# Mutational analysis of a minibinder against UPF0102 protein A2763_04520

Target, UPF0102 protein A2763_04520 from the Parcubacteria group: MRKNVGKGGEDIACQFLERKGYKIVERNYRQKWGEIDIIAEKEGTVRFVEVKTVSRENPSYRPEELIHTTKLRKVARTAALYMEGKQDNREFQIDAVTVVMNEVTRIARCKLFEQVLEDNL

Starting binder, 71 residues: QALPNPAPYLFEDEDGEAWLFFNPPPELIRELESRFSRARSRAERRRIFEAFAREHPEYFSSYLAYLEERR

Backbone model:
């Protein structure tokens, strides 16, 4: 059941990102040294997007509290290796999307956080 | 194989939060968009959406609950 929520949340995140002008390149990039949920492009930069999904909205819950710096730093390391391996010289950044979804009502709330690691890149 | 996902209706507020609604039928969305054509501002568009959601709580209940908690 939790895996289905995660897949549903990632699908929602992709639809949301496309509406925000992201072009999805690949999903679920997995290597021994790290994982990236979504790899996309926008405005000439490569965007490595971490998706955090929560089921059943808690009204007092703030989406930014779902985003953890330790995980984002691992994503940043994996992103740097991805760019090096592709010999891709474009700038890249780490973004995050929070998805609060209610599968019963079939309603989701999304928020995009761009450049979540600008001080630590 | 995976079933086709319907295209959700997306409503984005002034603060960049987006609400995606997967169940509203197309005719309901057309009615909402007709009301939006008369909106003169983002604030009026939001008020139209809130009123419309209250007329159709079966499709917008999580959004309505969120509004009540933020008042």
């Amino acid at each position: 059941m939790r895996k289905n929520v995660g897949k549903g949340g990632e699908d929602i995140a992709c639809q949301f990102l496309e509406r925000k002008g992201y072009k999805i390149v690949e999903r679920n990039y997995r290597q021994k040294w790290g994982e990236i949920d979504i790899i996309a492009e926008k405005e000439g930069t490569v965007r490595f997007v971490e998706v955090k999904t929560v089921s059943r909205e808690n009204p007092s819950y703030r989406p930014e509290e779902l985003i953890h710096t330790t995980k984002l730093r691992k994503v940043a390391r994996t992103a740097a290796l991805y760019m090096e391996g592709k010999q891709d010289n474009r700038e890249f950044q780490i973004d995050a999307v929070t998805v609060v979804m209610n599968e019963v009502t079939r309603i989701a709330r999304c928020k995009l956080f761009e450049q979540v690691l600008e001080d630590n890149l | 194989q995976a079933l086709p996902n319907p295209a959700p209706y997306l409503f984005e507020d002034e603060d960049g939060e987006a609400w995606l609604f997967f169940n509203p039928p197309p005719e309901l969305i057309r009615e909402l968009e007709s009301r939006f054509s008369r909106a003169r501002s983002r604030a009026e568009r939001r008020r139209i959406f809130e009123a419309f959601a209250r007329e159709h709580p079966e499709y917008f209940s999580s959004y309505l609950a969120y509004l009540e908690e933020r008042r």

The site combines a target helix, bearing Ile12, Gln15, Phe16, Arg19 and Lys20, with a target strand running from Arg106 to Lys111. The binder's second strand pairs with that strand through backbone hydrogen bonds, while its first strand faces the helix. All structures and binding outcomes here are modelled predictions, not measurements. Each design is built on, and compared with, the best one so far, called the baseline.

## 1. p.Phe21Leu/p.Tyr66Trp

This variant is predicted to associate with the target less readily than the starting binder. Leu21, on the binder's second strand, rests against target Ile107 as Phe21 does. On the third helix, however, Trp66 fails to reproduce the contact between Tyr66 and target Arg109. That loss is a plausible cause, although neither mutation is tested alone.

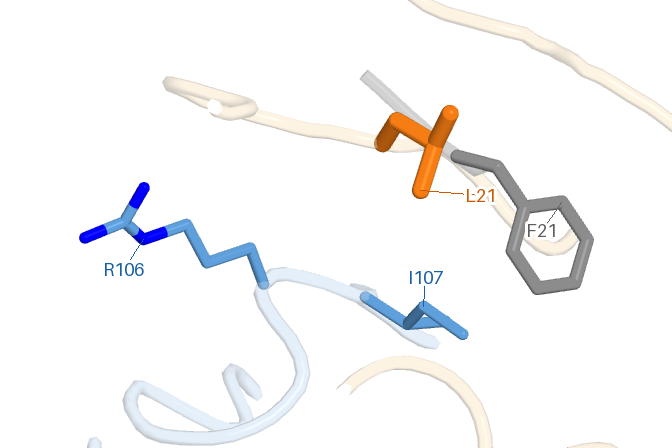
The p.Phe21Leu site near target Arg106 and Ile107, with the old side chain gray, the new one orange and target residues blue. Throughout, dashed lines are the polar contacts of just the one model drawn; the text goes by what most predictions agree on, which may be fewer bonds.

## 2. p.Leu20Pro

According to the prediction, p.Leu20Pro makes the binder far worse at holding the target. Binder Leu20 forms a backbone hydrogen bond with target Ala108 and lies against Cys110, whereas the variant cannot be placed reliably. Proline lacks an amide hydrogen and restricts the backbone, so it probably disrupts the strand pairing.

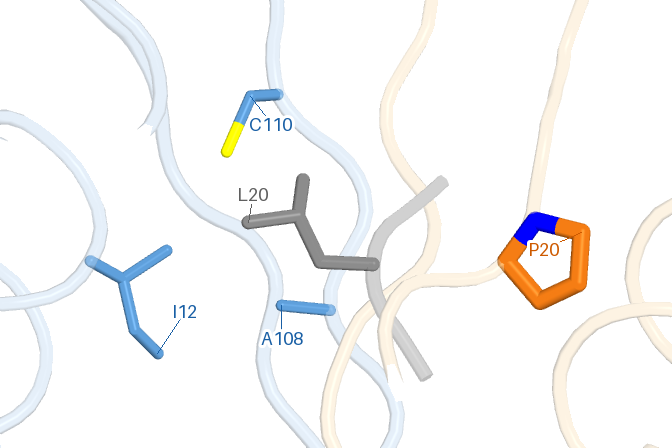
The p.Leu20Pro variant laid onto the earlier pose, with target Ile12, Ala108 and Cys110.

## 3. p.Glu17Leu/p.Phe22Val

The p.Glu17Leu/p.Phe22Val form is expected to grip the target far less tightly, and its binding mode is uncertain. In the baseline, binder Glu17 forms a salt bridge with target Arg109 and touches Lys111. Binder Phe22 contacts target Ile12 and Arg106, also pairing with the latter's backbone. Removing a charge and a large ring may weaken both ends of the paired segment.

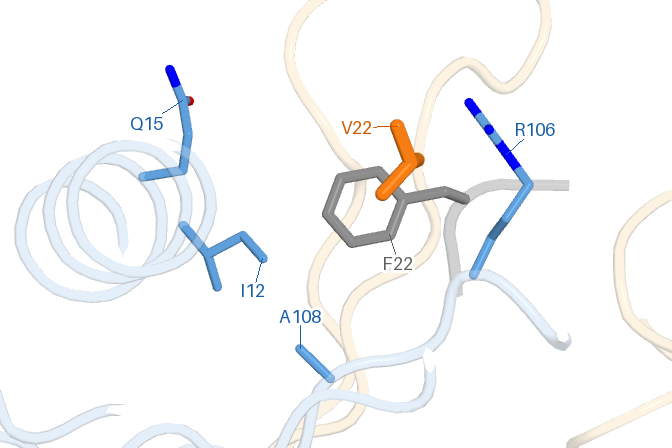
The p.Phe22Val site with target Ile12, Gln15, Arg106 and Ala108.

## 4. p.Leu10Tyr

Under p.Leu10Tyr, predicted affinity goes up. Leu10, on the binder's first strand, touches only target Arg19, while Tyr10 reaches Phe16 as well. The ring probably covers more of the helix, suiting both an aromatic neighbour and arginine's flat side chain. Binder Glu17 also gains packing against target Arg109. This design becomes the baseline.

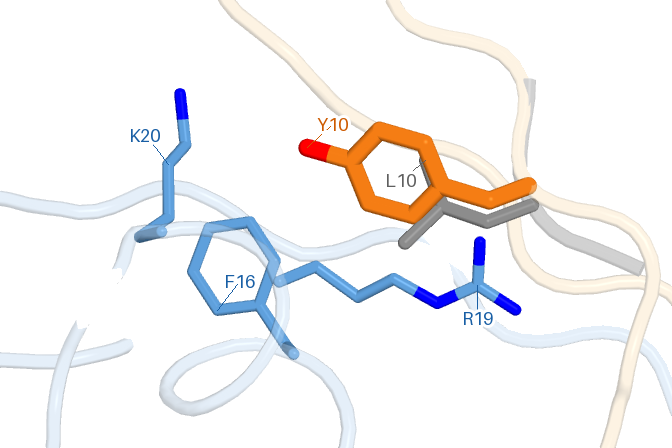
The p.Leu10Tyr site with target Phe16, Arg19 and Lys20.

## 5. p.Glu17Trp/p.Phe22Thr

This variant is computed to associate far less readily than the baseline, and no convincing complex emerges. Tryptophan cannot replace the salt bridge from binder Glu17 to target Arg109, and threonine offers little of the surface that binder Phe22 presents to target Ile12 and Arg106. As in design 3, the two effects cannot be separated.

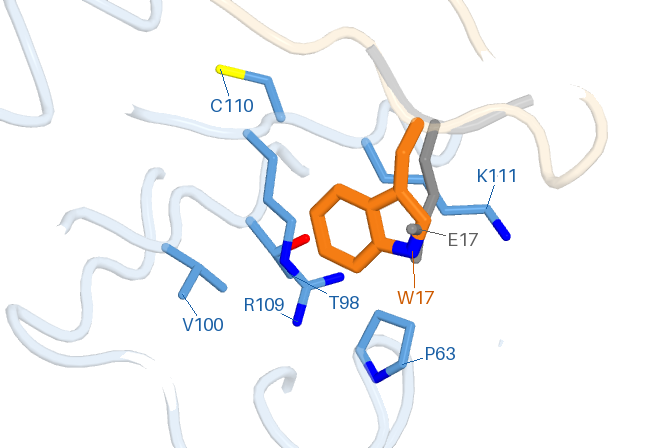
The p.Glu17Trp site with target Arg109, Cys110 and Lys111.

## 6. p.Gly16Lys/p.Leu20Tyr/p.Phe21Tyr/p.Phe60Leu

The prediction is that these mutations make the binder far worse at holding the target, with no dependable pose. In the baseline, binder Leu20 pairs with target Ala108 and binder Phe21 lies on target Ile107. Binder Gly16 only grazes target Cys110 and Lys111, as binder Phe60 does Ile107. Three larger side chains on the pairing strand may crowd it, and Lys16 adds positive charge near a target lysine.

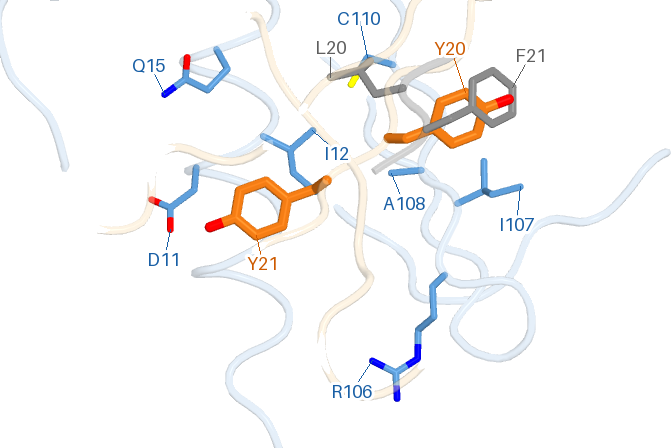
The p.Leu20Tyr/p.Phe21Tyr sites with target Ile12, Gln15, Ile107, Ala108 and Cys110.

## 7. p.Ser62Asp

The p.Ser62Asp form grips the target more tightly in the model. Ser62, on the binder's third helix, hydrogen-bonds to target Thr105 and touches Ile107. Asp62 keeps both interactions, adds a hydrogen bond to target Asn102 and reaches Pro59. Its two carboxylate oxygens appear well suited to this polar patch. Elsewhere, binder Asn23 gains a hydrogen bond to the target Thr105 backbone, while binder Glu17 loses its packing on target Arg109. The mutation is carried forward.

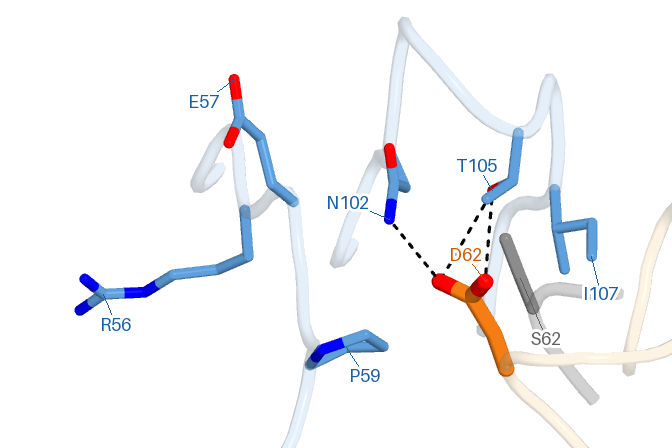
The p.Ser62Asp site with target Pro59, Asn102, Thr105 and Ile107.

## 8. p.Ala2Glu/p.Leu3Ile/p.Pro4Ala/p.Phe60Asn

With these mutations, computed affinity drops sharply and the binder's placement is unresolved. In the baseline's N-terminal loop, Ala2 makes a backbone hydrogen bond to target Glu103, while Leu3 and, marginally, Pro4 touch target Arg106. Glu2 could repel target Glu103. Alternatively, Asn60 could destabilize the binder's third helix, since the Phe60 it replaces scarcely meets the target.

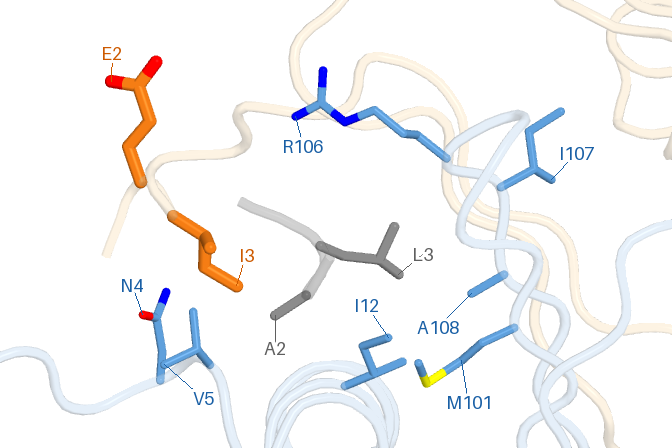
The p.Ala2Glu/p.Leu3Ile sites, with the variant laid onto the earlier pose, near target Met101, Arg106 and Ile107.

## 9. p.Leu3Trp/p.Pro24Val

This variant is predicted to associate more readily than the baseline. Binder Leu3 touches only target Arg106, but Trp3 also spreads across Ile12, Met101, Asn102 and Glu103. Binder residues 4, 5 and 7 gain contacts with target Gln15, although binder Asn23 loses its hydrogen bonds to target Thr105 and Arg106. Neither proline nor valine at binder position 24 engages the target steadily. The broad indole ring is thus the likelier contributor, but is not tested alone. Both mutations enter the baseline.

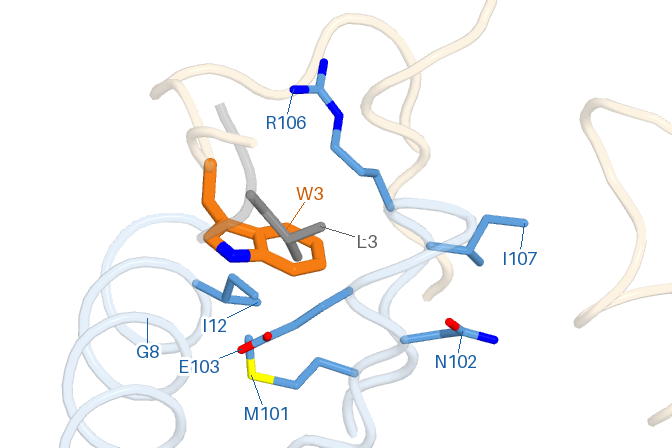
The p.Leu3Trp site with target Ile12, Met101, Asn102, Glu103 and Arg106.

## 10. p.Ser34Ala

According to the prediction, p.Ser34Ala leaves the binder about as good at holding the target as before. Position 34, on the binder's first helix, makes no lasting target contact with either side chain, which fits the neutral result. The baseline keeps Ser34.

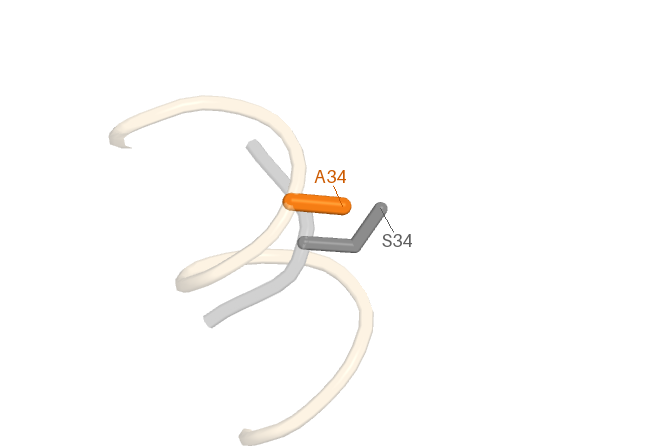
The p.Ser34Ala site, with no target residue near enough to draw.

## 11. p.Asp13Leu/p.Glu58Gln

The p.Asp13Leu/p.Glu58Gln form is expected to grip the target less tightly. Neither position, on the binder's first strand and third helix respectively, holds a target contact before or after. Elsewhere, binder Glu17 loses a salt bridge to target Lys111 and binder Asn5 and Ala7 release target Gln15, while other contacts form, including a backbone bond from binder Gly16 to target Leu112. These mixed shifts give no clear explanation.

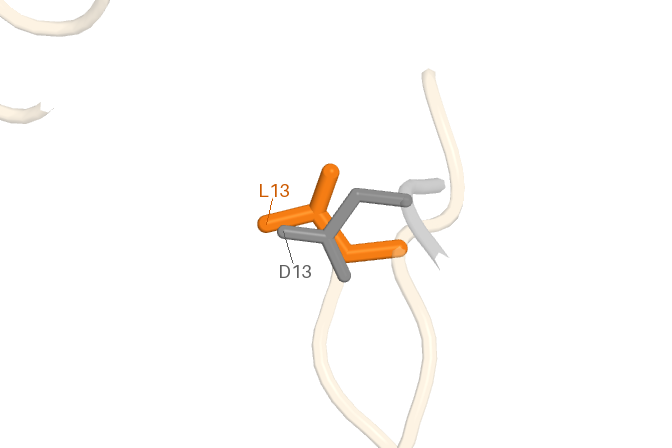
The p.Asp13Leu site, with no target residue within drawing range.

## 12. p.Glu12Arg/p.Leu20Phe/p.Phe60Tyr/p.Glu69Tyr

Under these mutations, modelled affinity goes down steeply. Binder Glu12 forms a salt bridge with target Lys20, whereas Arg12 puts like charges side by side. Binder Tyr69 trades Glu69's salt bridge with target Arg56 for a contact with Ser60, and binder position 60 stays peripheral. Binder Phe20 keeps the backbone bond to target Ala108 and adds contacts with Phe16 and Cys110. The lost charge pairs may outweigh that extra packing, or the larger ring may itself fit poorly.

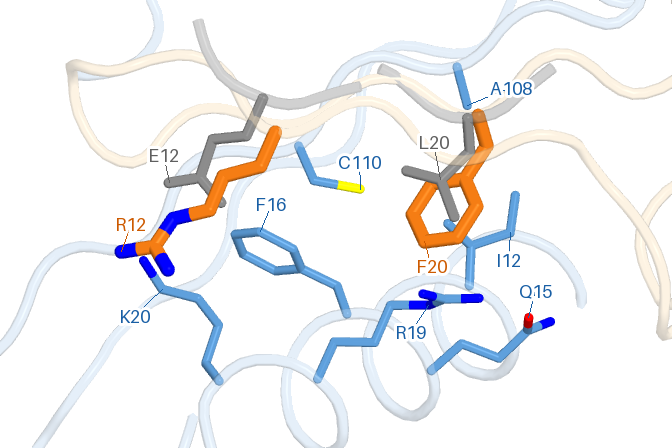
The p.Glu12Arg/p.Leu20Phe sites with target Phe16, Lys20, Ala108 and Cys110.

## 13. p.Pro4Trp/p.Asn5Gln/p.Trp19Phe/p.Arg46Glu

This variant is computed to associate more readily than the baseline. Binder Trp4 retains Pro4's backbone hydrogen bond to target Gln15, covers Gly8, Asp11, Ile12 and Met101, and hydrogen-bonds to Asp11. Target Gly8 has no side chain, which plausibly leaves room for the ring. Binder Gln5 gives up Asn5's contact with target Gln15, and binder Phe19 keeps Trp19's contact with target Arg109 but not Ile107. Binder position 46 stays off the interface.

Elsewhere, binder Trp3 leaves target Ile12, the binder Asp15 backbone bonds to target Lys111, and binder Glu69 forms a salt bridge with target Arg109. Trp4 shows the largest gain in contacts, but its effect is not isolated. All four mutations are carried forward.

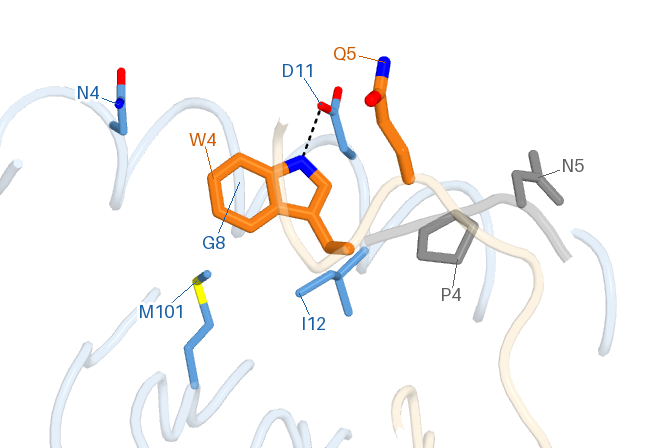
The p.Pro4Trp/p.Asn5Gln sites, with the old binder laid onto the new pose, near target Gly8, Asp11, Ile12 and Met101.

## 14. p.Phe19Gln

The model indicates that p.Phe19Gln makes the binder much worse at holding the target. Binder Gln19 still touches target Arg109, but binder Asp15 and Glu17 both lose hold of target Lys111. An aromatic ring here, whether Trp or Phe, may support the pairing strand in a way that flexible, polar glutamine cannot.

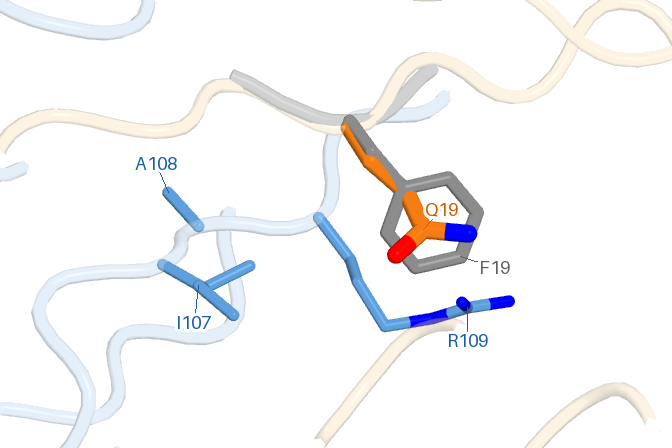
The p.Phe19Gln site with target Ile107, Ala108 and Arg109.

## 15. p.Glu12Phe

The p.Glu12Phe form is predicted to grip the target less tightly. Binder Phe12 lies against target Phe16, Arg19 and Lys20 but cannot form Glu12's salt bridge to Lys20. Binder Tyr10 and Leu20 gain contacts, while binder Asp15 and Glu17 again release target Lys111. Charge pairing appears to matter more at this position than added nonpolar surface.

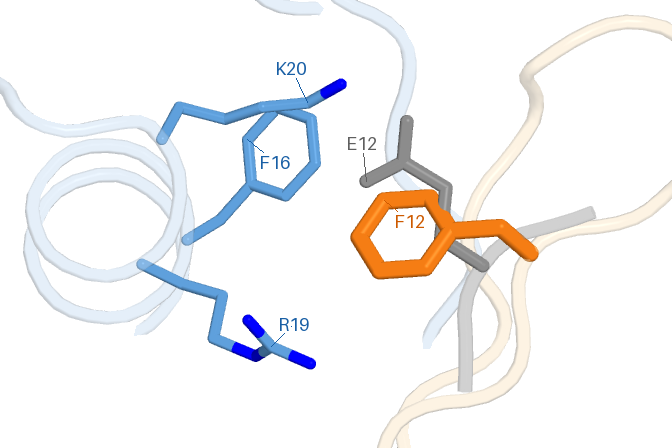
The p.Glu12Phe site with target Phe16, Arg19 and Lys20.

## 16. p.Glu12Ala/p.Leu20Tyr

Under p.Glu12Ala/p.Leu20Tyr, expected affinity falls markedly. Binder Ala12 loses the salt bridge to target Lys20 and makes no substitute contact. Binder Tyr20 keeps Leu20's pairing with target Ala108, contacts Ile12, Phe16 and Cys110, and hydrogen-bonds to the Phe16 backbone. Meanwhile, binder Trp4 loses target Asp11 and Ile12. The bulkier Tyr20 may shift the binder against the helix, compounding the lost charge pair.

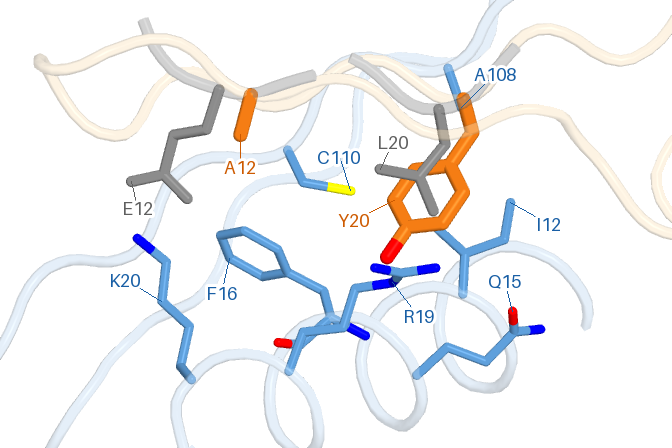
The p.Glu12Ala/p.Leu20Tyr sites with target Ile12, Phe16, Lys20, Ala108 and Cys110.

## Final design and requirements of the target

Design 13 is the best overall, with a confidently modelled interface and far better predicted binding than the start. It carries p.Leu3Trp/p.Pro4Trp/p.Asn5Gln/p.Leu10Tyr/p.Trp19Phe/p.Pro24Val/p.Arg46Glu/p.Ser62Asp.

Final binder: QAWWQPAPYYFEDEDGEAFLFFNVPPELIRELESRFSRARSRAERERIFEAFAREHPEYFSDYLAYLEERR

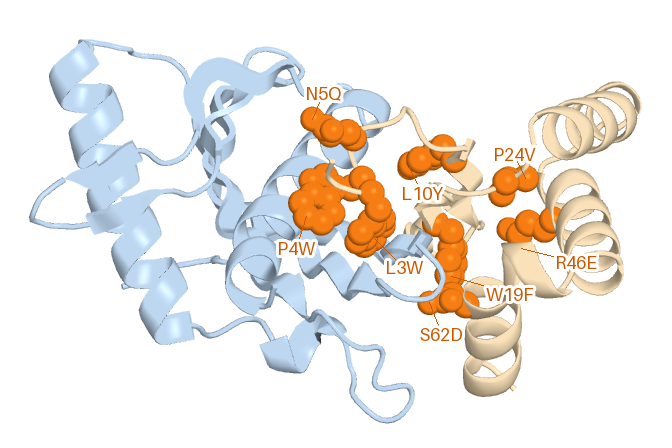
The final complex, with the target pale blue, the binder pale orange and side chains that differ from the start as orange spheres.

The predictions favor a binder strand whose residues 18, 20 and 22 pair with the backbone of target Cys110, Ala108 and Arg106. Around it, they favor aromatic binder side chains: Tyr10 against target Phe16 and Arg19, and Phe19 against target Arg109. With less direct evidence, they also favor binder Trp3 and Trp4 around target Met101, Phe22 on target Ile12, and Tyr66 on target Arg109.

Acidic binder residues supply the polar anchors. Glu12 faces target Lys20, and Asp62 bonds to target Asn102 and Thr105. Glu17 and Glu69 pair with target Arg109, and Glu17 with Lys111 too, though neither is mutated alone.

The predictions disfavor proline at binder position 20, glutamine at 19 and loss of the acid at 12. Aromatic residues at 20 appear only in much poorer combinations, so leucine is the safer choice. Extra contacts bring no predicted benefit in the designs that also give up the salt bridge to target Lys20.